# Fitting a nanobody to a proteic killer suppression protein

How does a binder grip a surface that water already serves so well? This site on the proteic killer suppression protein from Actinomycetes mixes arginines, acidic side chains and exposed backbone with a little hydrophobic surface. Polar groups that lose their water need new partners, and a charge that suits one neighbour may repel the next. Every structure and binding verdict here comes from computation, not experiment.

Target sequence: MQLDYATRDLERVCTNARRMQAAYGEIVAKKLKLRLAELSYVDEMADVLGGRGRWEELTGDRAGQWSARLTANWRLIVRPEKRDVITAVIVEIIDYH

Starting nanobody: QVQLQESGGGLVQPGGSLRLSCAASGFTFSSSYMSWVRQAPGEGREWVSYINLYSDIKYYADSVKGRFTIARDNVKNTLYLLMDSLKSDDTAVYYCARTKVGVAGPNAIRFADVWGQGTQVTVSS

The two are predicted to dock like this:
């Protein structure tokens, strides 16, 4: 899938290793890079269910979004969008304390 | 077929300028994150610069900041590196590289899945 980011600030953090480690710590940053690479290699969102990351399709207020586990508390939230190429948009990286 | 082809290298005096081009074909260029990488004789590859899909996020190695400018033309499917104030230490083969994920710095080399053949830049007094 093609990747994009919901905001420029999120993109700046996710594309720079120093910013990513400063924002999320080394462990979350390492897991985030793995999940982003996984998204880049799949053809559709449901393909991630066969991989690592404990991906799930969300419901309710987040219907149409998907979640991956980064650590016990941290999640990566993405939204698939139909464009010229199917695109995974990185919505947020969130801590559920 | 997926290809990247660099051009615009050559021999230049210290303090001189060059513009490198990288022509892309066989894939959707506007959906690809791009880097320049260089390799001096007998050395490993060194990441030089990164540009995102929209040209609004750009990164440079400390060794080239203020002297090099990365740019892209998504209509012409071409990546550029504008090199000013060239030094002998800039002598290298310059490669363009594609990643499907946005990654700058040395990790761009690790995650690159398409490479060009390179263009030689020689800076000699």
């Amino acid at each position: 899938m093609q990747l994009d980011y919901a905001t420029r600030d999120l993109e700046r953090v996710c594309t720079n290793a120093r910013r990513m480690q400063a924002a999320y710590g080394e462990i979350v940053a390492k897991k985030l890079k793995l999940r982003l690479a996984e998204l880049s290699y799949v053809d559709e969102m449901a393909d991630v269910l066969g991989g690592r990351g404990r991906w799930e399709e969300l419901t309710g207020d987040r219907a149409g979004q998907w979640s991956a586990r980064l650590t016990a508390n941290w999640r990566l939230i993405v939204r698939p969008e139909k464009r010229d190429v199917i695109t995974a948009v990185i919505v947020e990286i969130i801590d559920y304390h | 077929q997926v290809q990247l082809q660099e051009s615009g290298g050559g021999l230049v005096q210290p303090g001189g300028s060059l513009r490198l081009s990288c022509a892309a074909s066989g894939f959707t260029f506007s959906s690809s994150y791009m880097s320049w990488v260089r390799q001096a004789p007998g050395e490993g590859r060194e990441w030089v610069s990164y540009i995102n899909l929209y040209s609004d996020i750009k990164y440079y190695a400390d060794s080239v900041k203020g002297r090099f400018t990365i740019a892209r033309d998504n209509v012409k499917n071409t990546l550029y590196l504008l090199m000013d104030s060239l030094k002998s230490d800039d002598t290298a083969v310059y490669y363009c590289a594609r990643t499907k994920v946005g990654v700058a710095g040395p990790n761009a080399i690790r995650f690159a899945d398409v490479w060009g053949q390179g263009t030689q830049v020689t800076v000699s007094s």

Residues are numbered sequentially along each chain, without an antibody numbering scheme. Each design makes replacements in the incumbent, the best nanobody so far, and is compared with it.

## The target's N-terminal strand

Binder Ser31, in CDR1, rests against target Gln2. Does S31T raise, lower or preserve predicted binding?

It lowers it, and the starting nanobody stays the incumbent. The design has no reliable placement on the target, so contacts cannot explain the loss. Threonine keeps the hydroxyl, but its added methyl may sit awkwardly in this setting.

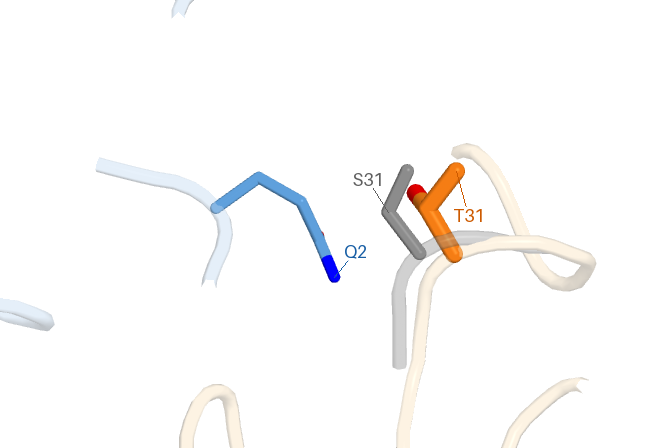
S31T beside target Gln2, with the old side chain gray, the new one orange and target residues blue. Throughout, dashed lines are the polar contacts of just the one model drawn; some don't hold up in repeat predictions, and the text doesn't count them.

Binder Gly102, in CDR3, only grazes target Tyr5, Cys14 and Thr15. True or false: G102Y makes the nanobody a weaker predicted binder?

True, far weaker, and no convincing complex emerges. Light contact need not mean spare room: a ring may crowd the target, or the loop may need a bend that glycine makes easily.

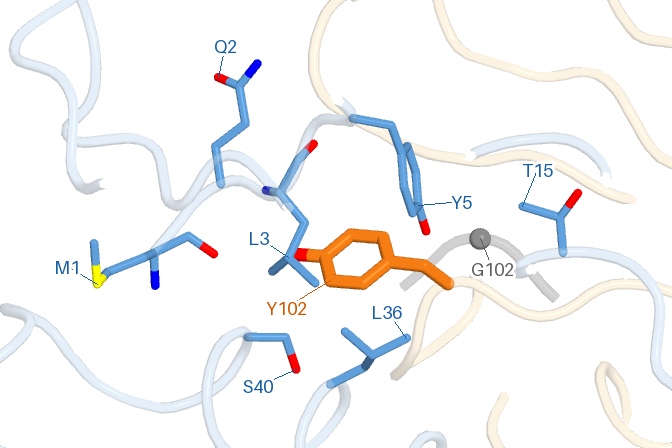
G102Y overlaid on the incumbent's pose, among target Leu3, Tyr5, Thr15 and Leu36.

In CDR2, binder Tyr54 hydrogen-bonds to target Asp4 and lies against both Asp4 and Arg8. Briefly, what does Y54D do to modelled binding?

It impairs it severely, leaving the docking uncertain. Aspartate might seem a partner for Arg8, but it probably loses the ring's packing while bringing negative charge near Asp4.

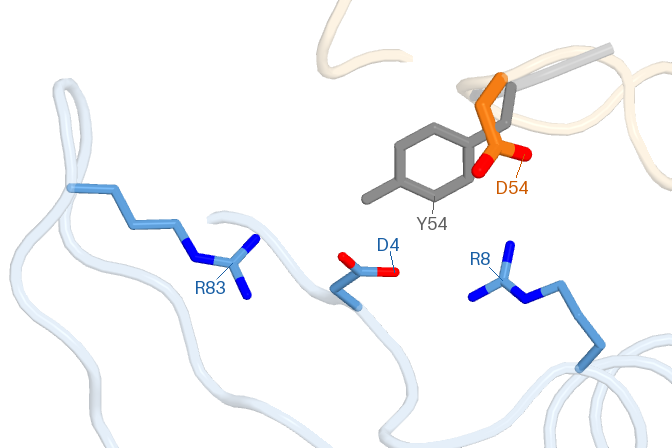
Y54D overlaid on the incumbent's pose, with target Asp4, Arg8 and Arg83.

## Around target Ser40 and Gln2

Binder Lys100, in CDR3, leans on Ser40 in a target helix. Is the K100Y design predicted to bind more strongly than the incumbent?

No, much more weakly, and its position on the target is unresolved. A rigid, neutral ring may be a poor substitute for lysine's flexible chain and charged tip.

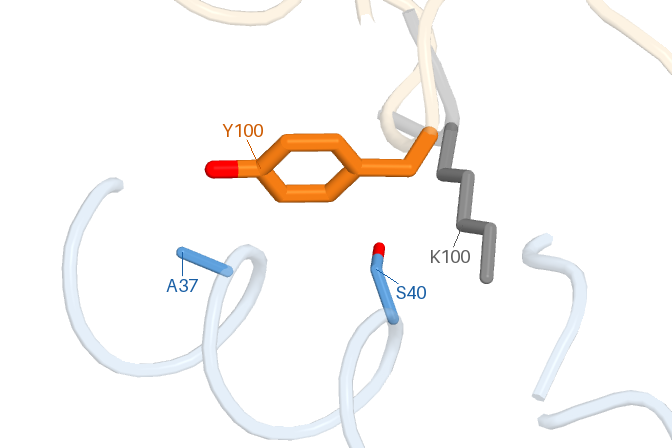
K100Y beside target Ala37 and Ser40.

Return to binder Ser31 and its contact with target Gln2. What is the likely effect of S31E?

A large loss in predicted binding, with no dependable contacts to inspect. Since threonine alone also loses ground, extra bulk may be unwelcome in the starting nanobody, and glutamate adds a charge that is costly to bury.

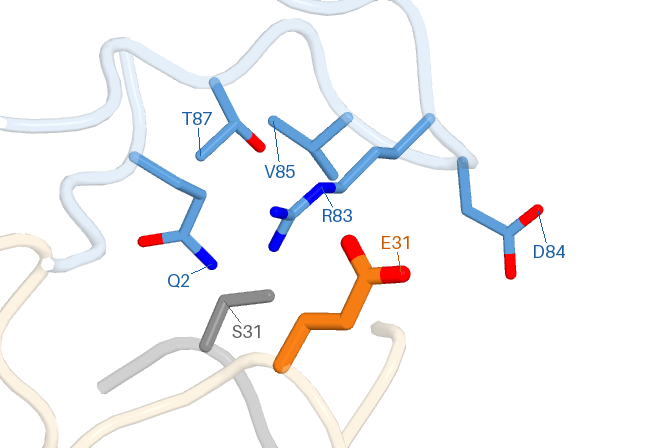
S31E with target Gln2, Arg83 and Asp84.

## The helix carrying target Glu11 and Arg12

Binder Tyr59, in CDR2, hydrogen-bonds to the backbone of target Arg12. Does Y59I raise, lower or preserve computed binding?

It lowers it sharply, and the nanobody cannot be placed with confidence. Isoleucine is shorter, is not aromatic and has no side-chain donor, so it presumably cannot anchor this edge of the site.

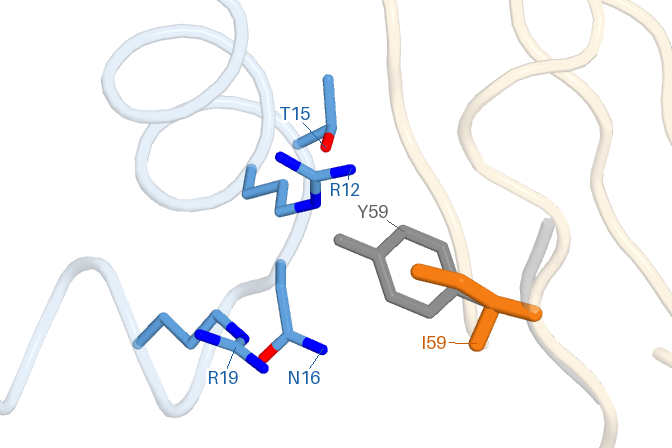
Y59I overlaid on the incumbent's pose, with target Arg12, Thr15, Asn16 and Arg19.

Nearby, binder Ile57 nestles against target Glu11 and Arg12. True or false: I57K weakens predicted binding?

True, and greatly. No trustworthy arrangement appears in which lysine could be seen pairing with Glu11. Charged side chains have hydrocarbon stems, which isoleucine may cover well, whereas lysine risks repulsion from Arg12.

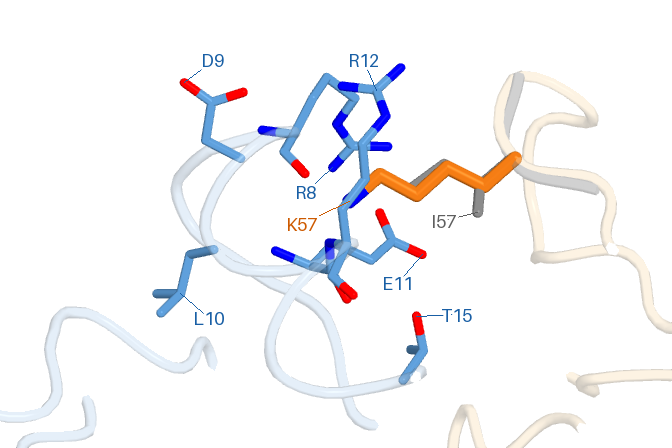
I57K overlaid on the incumbent's pose, near target Arg8, Glu11 and Arg12.

## CDR3 against target Ser40

Binder Lys100 still lies against target Ser40, and histidine offers a smaller ring than tyrosine. How does K100H affect expected binding?

It impairs it, heavily, and the binding geometry is unclear. Both rings fare badly, which suggests that lysine's reach, flexibility or dependable positive charge matters.

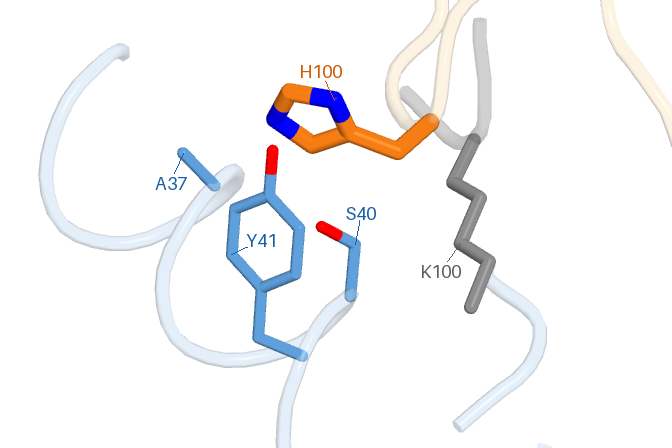
K100H overlaid on the incumbent's pose, with target Ala37, Ser40 and Tyr41.

Now trim that same side chain beside target Ser40 to a methyl. Is K100A a stronger predicted binder than the incumbent?

No, far weaker, again without a settled complex. Alanine can hardly crowd anything, so ring bulk cannot be the whole explanation. Losing something that lysine supplies fits all three results better.

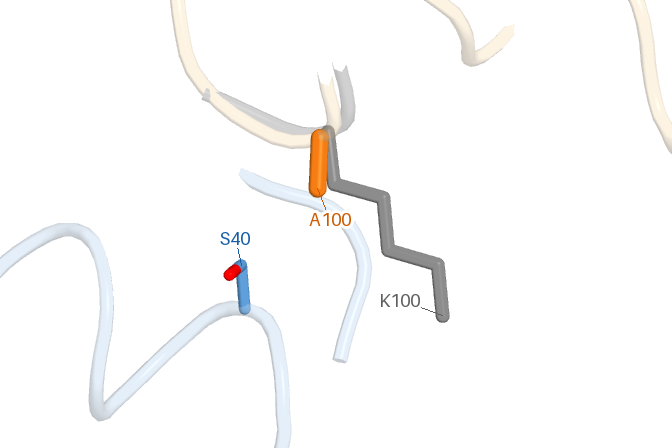
K100A overlaid on the incumbent's pose, beside target Ser40.

## The strand edge at target Leu3

Binder Tyr33, in CDR1, hydrogen-bonds to the backbone of target Leu3 and presses on Tyr5, while binder Phe111 brushes target Ala37. What is the likely effect of Y33V with F111L?

A steep fall in modelled binding, with no credible docking. Valine cannot make tyrosine's side-chain hydrogen bond, but two rings disappear together and either loss could matter.

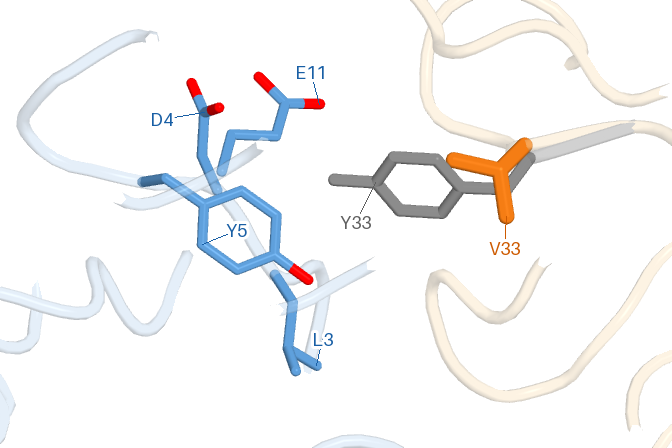
Y33V overlaid on the incumbent's pose, with target Leu3, Asp4, Tyr5 and Glu11.

Y33R changes the same tyrosine at target Leu3 and Tyr5, and A104L changes a binder alanine whose backbone hydrogen-bonds to that of target Thr15. Does the pair raise, lower or preserve predicted binding?

It lowers it greatly, and the new contacts cannot be read reliably. Arginine may miss the ring's geometry, or leucine may push the paired backbones apart.

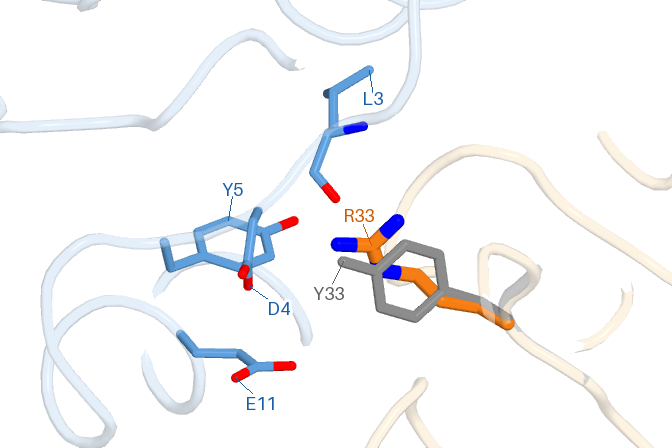
Y33R overlaid on the incumbent's pose, near target Leu3, Tyr5 and Glu11.

Take binder Tyr33 on the strand together with binder Ile57 on target Glu11 and Arg12. True or false: Y33L with I57V weakens computed binding?

True, by a wide margin, and no firm placement results. Leucine lacks the hydroxyl, and valine offers less packing surface. Every design lacking Tyr33 suffers, which hints at its importance, although none isolates it.

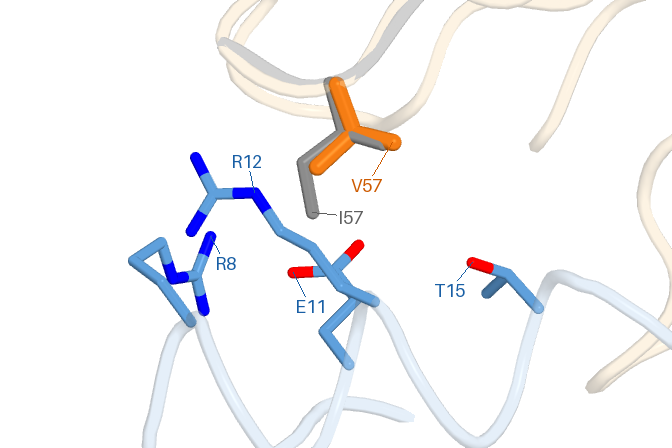
I57V overlaid on the incumbent's pose, with target Arg8, Glu11, Arg12 and Thr15.

## CDR2 and CDR3 along the target's helices

Binder Ile57 covers target Glu11 and Arg12, while binder Gly102 skims target Tyr5, Cys14 and Thr15. Briefly, what do I57V and G102S together do to predicted binding?

They impair it badly, leaving the complex ill-defined. Both replacements are chemically modest. Thinner packing, a less pliable loop or both could be responsible.

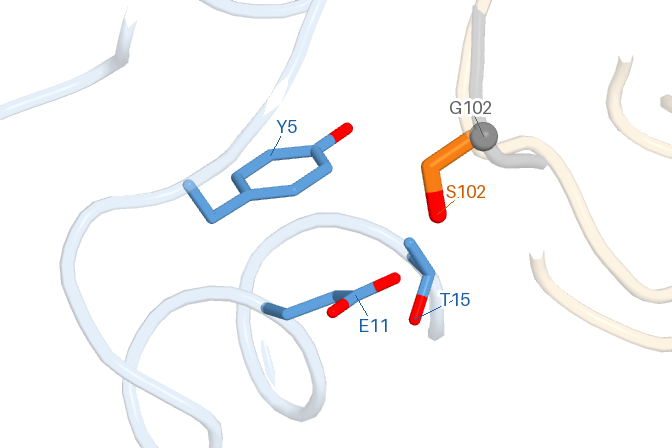
G102S overlaid on the incumbent's pose, with target Tyr5, Glu11 and Thr15.

I57H alters the binder's contact with target Glu11 and Arg12, and K100D alters its contact with target Ser40. Is this design expected to bind more strongly than the incumbent?

No, far more weakly, and its orientation is in doubt. A polar ring replaces a hydrophobic side chain, and a charge is reversed. Earlier single replacements at both positions make either a plausible cause.

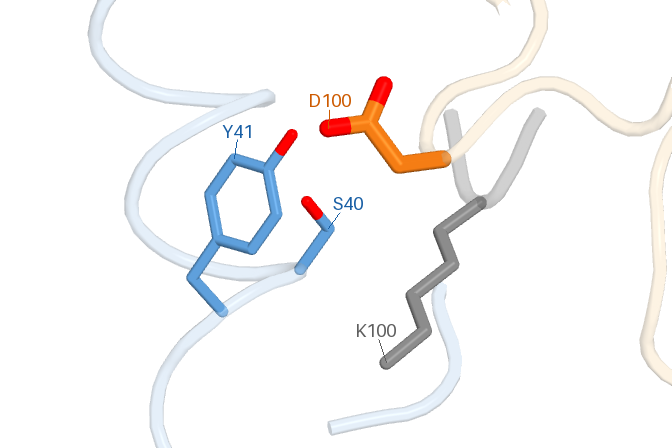
K100D overlaid on the incumbent's pose, beside target Ser40 and Tyr41.

Binder Gly102 lightly meets target Thr15, and binder Ala104 pairs with it backbone to backbone. What is the likely effect of G102N with A104S?

A large predicted loss, without an interpretable interface, so the starting nanobody is still the incumbent. Every replacement tried at these positions adds bulk, suggesting that this stretch needs small residues, though Ala104 is never changed alone.

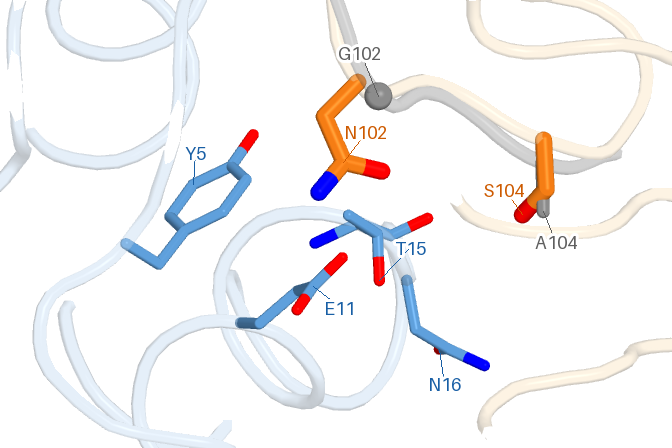
G102N and A104S overlaid on the incumbent's pose, with target Tyr5, Glu11, Thr15 and Asn16.

## The flanks of the site

Binder Ser31 touches target Gln2, and binder Tyr59 hydrogen-bonds to the backbone of target Arg12. Does S31T with Y59W raise, lower or preserve predicted binding?

It raises it greatly, and both replacements pass into a new incumbent. The backbone of Thr31 hydrogen-bonds to Gln2. Trp59 spreads across target Arg12, Thr15, Asn16 and Arg19 and hydrogen-bonds to Thr15. Its indole plausibly suits this patch by offering a broad face to arginine side chains while retaining a donor, both of which isoleucine lacks.

This design differs from the S31T design only by Y59W, so tryptophan accounts for that turnaround. Whether threonine helps once tryptophan is present remains untested.

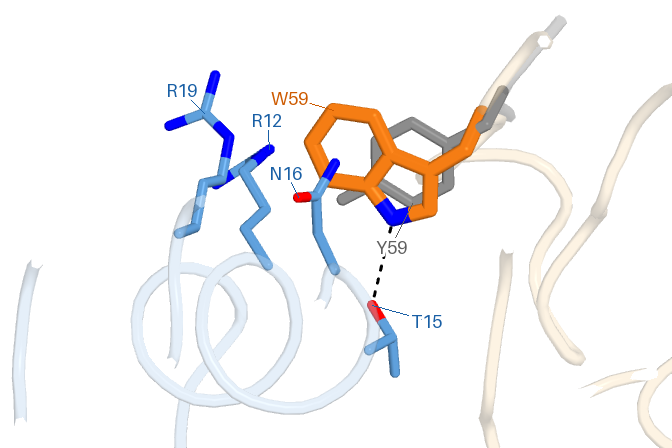
Y59W with target Arg12, Thr15, Asn16 and Arg19.

In this incumbent, binder Tyr54 sits against target Asp4 and hydrogen-bonds to it. True or false: Y54F weakens modelled binding?

True, drastically, and the nanobody loses its well-defined placement. Only the hydroxyl is removed, so the bond to Asp4 looks important. That also fits Y54D, since a charged aspartate cannot donate that bond either.

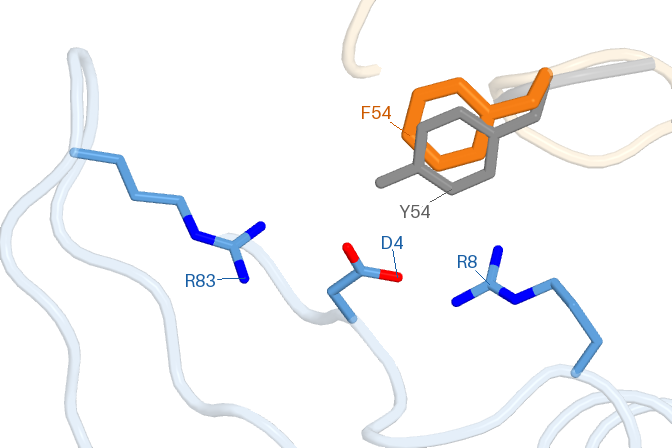
Y54F overlaid on the incumbent's pose, with target Asp4, Arg8 and Arg83.

Binder Ser32, in CDR1, has no consistent contact with the target. Briefly, what does S32Y do to predicted binding?

It improves it, and the replacement is kept. Tyr32 makes only glancing contact with target Gln2, but elsewhere binder Lys100 gains a hydrogen bond to the backbone of target Ser40. The ring may act indirectly by steadying neighbouring loops, since its own contact explains little.

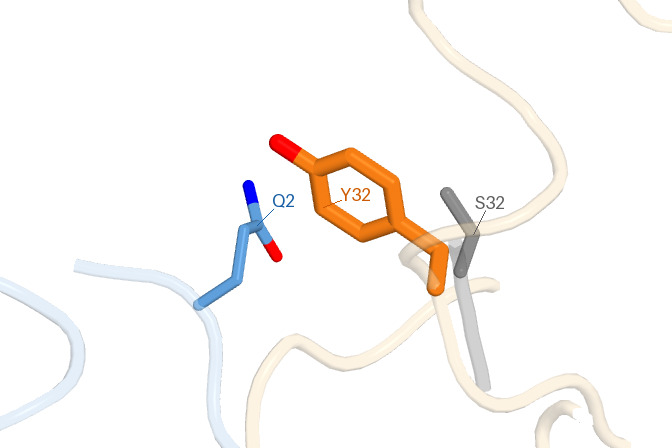
S32Y beside target Gln2.

## The interface as a whole

The best design carries S31T, S32Y and Y59W. It is predicted to bind far better than the starting nanobody, with moderate confidence in the modelled interface.

Final nanobody: QVQLQESGGGLVQPGGSLRLSCAASGFTFSTYYMSWVRQAPGEGREWVSYINLYSDIKWYADSVKGRFTIARDNVKNTLYLLMDSLKSDDTAVYYCARTKVGVAGPNAIRFADVWGQGTQVTVSS

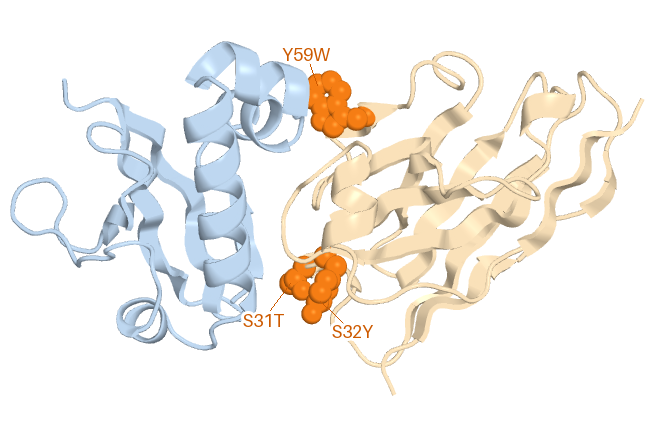
The final complex, with the target pale blue, the binder pale orange and the side chains from S31T, S32Y and Y59W as orange spheres.

So what does this target want? The predictions favor aromatic side chains that also hydrogen-bond: binder Tyr54 to target Asp4, Trp59 to target Thr15 and, on less direct evidence, Tyr33 to the backbone of target Leu3. They favor hydrophobic Ile57 over target Glu11 and Arg12, long, flexible Lys100 at target Ser40, and Tyr32 in what may be a supporting role. Small residues seem best at binder positions 102 and 104, where CDR3 approaches target Thr15.

Other modelled contacts are never tested alone. Binder Asn52 hydrogen-bonds to target Glu11, Tyr50 meets target Thr15, and Val101 and Phe111 cover the target's hydrophobic Leu3, Leu36 and Ala37. Binder Asp56 remains close to the like charge of target Glu11, at an unknown cost.

The predictions argue against stripping hydrogen-bond donors from the binder's rings, placing glutamate at 31 or lysine at 57, replacing Lys100, or enlarging Gly102. They favor keeping those fitted contacts and laying a broader ring, still able to donate a hydrogen bond, across target Arg12 and Arg19.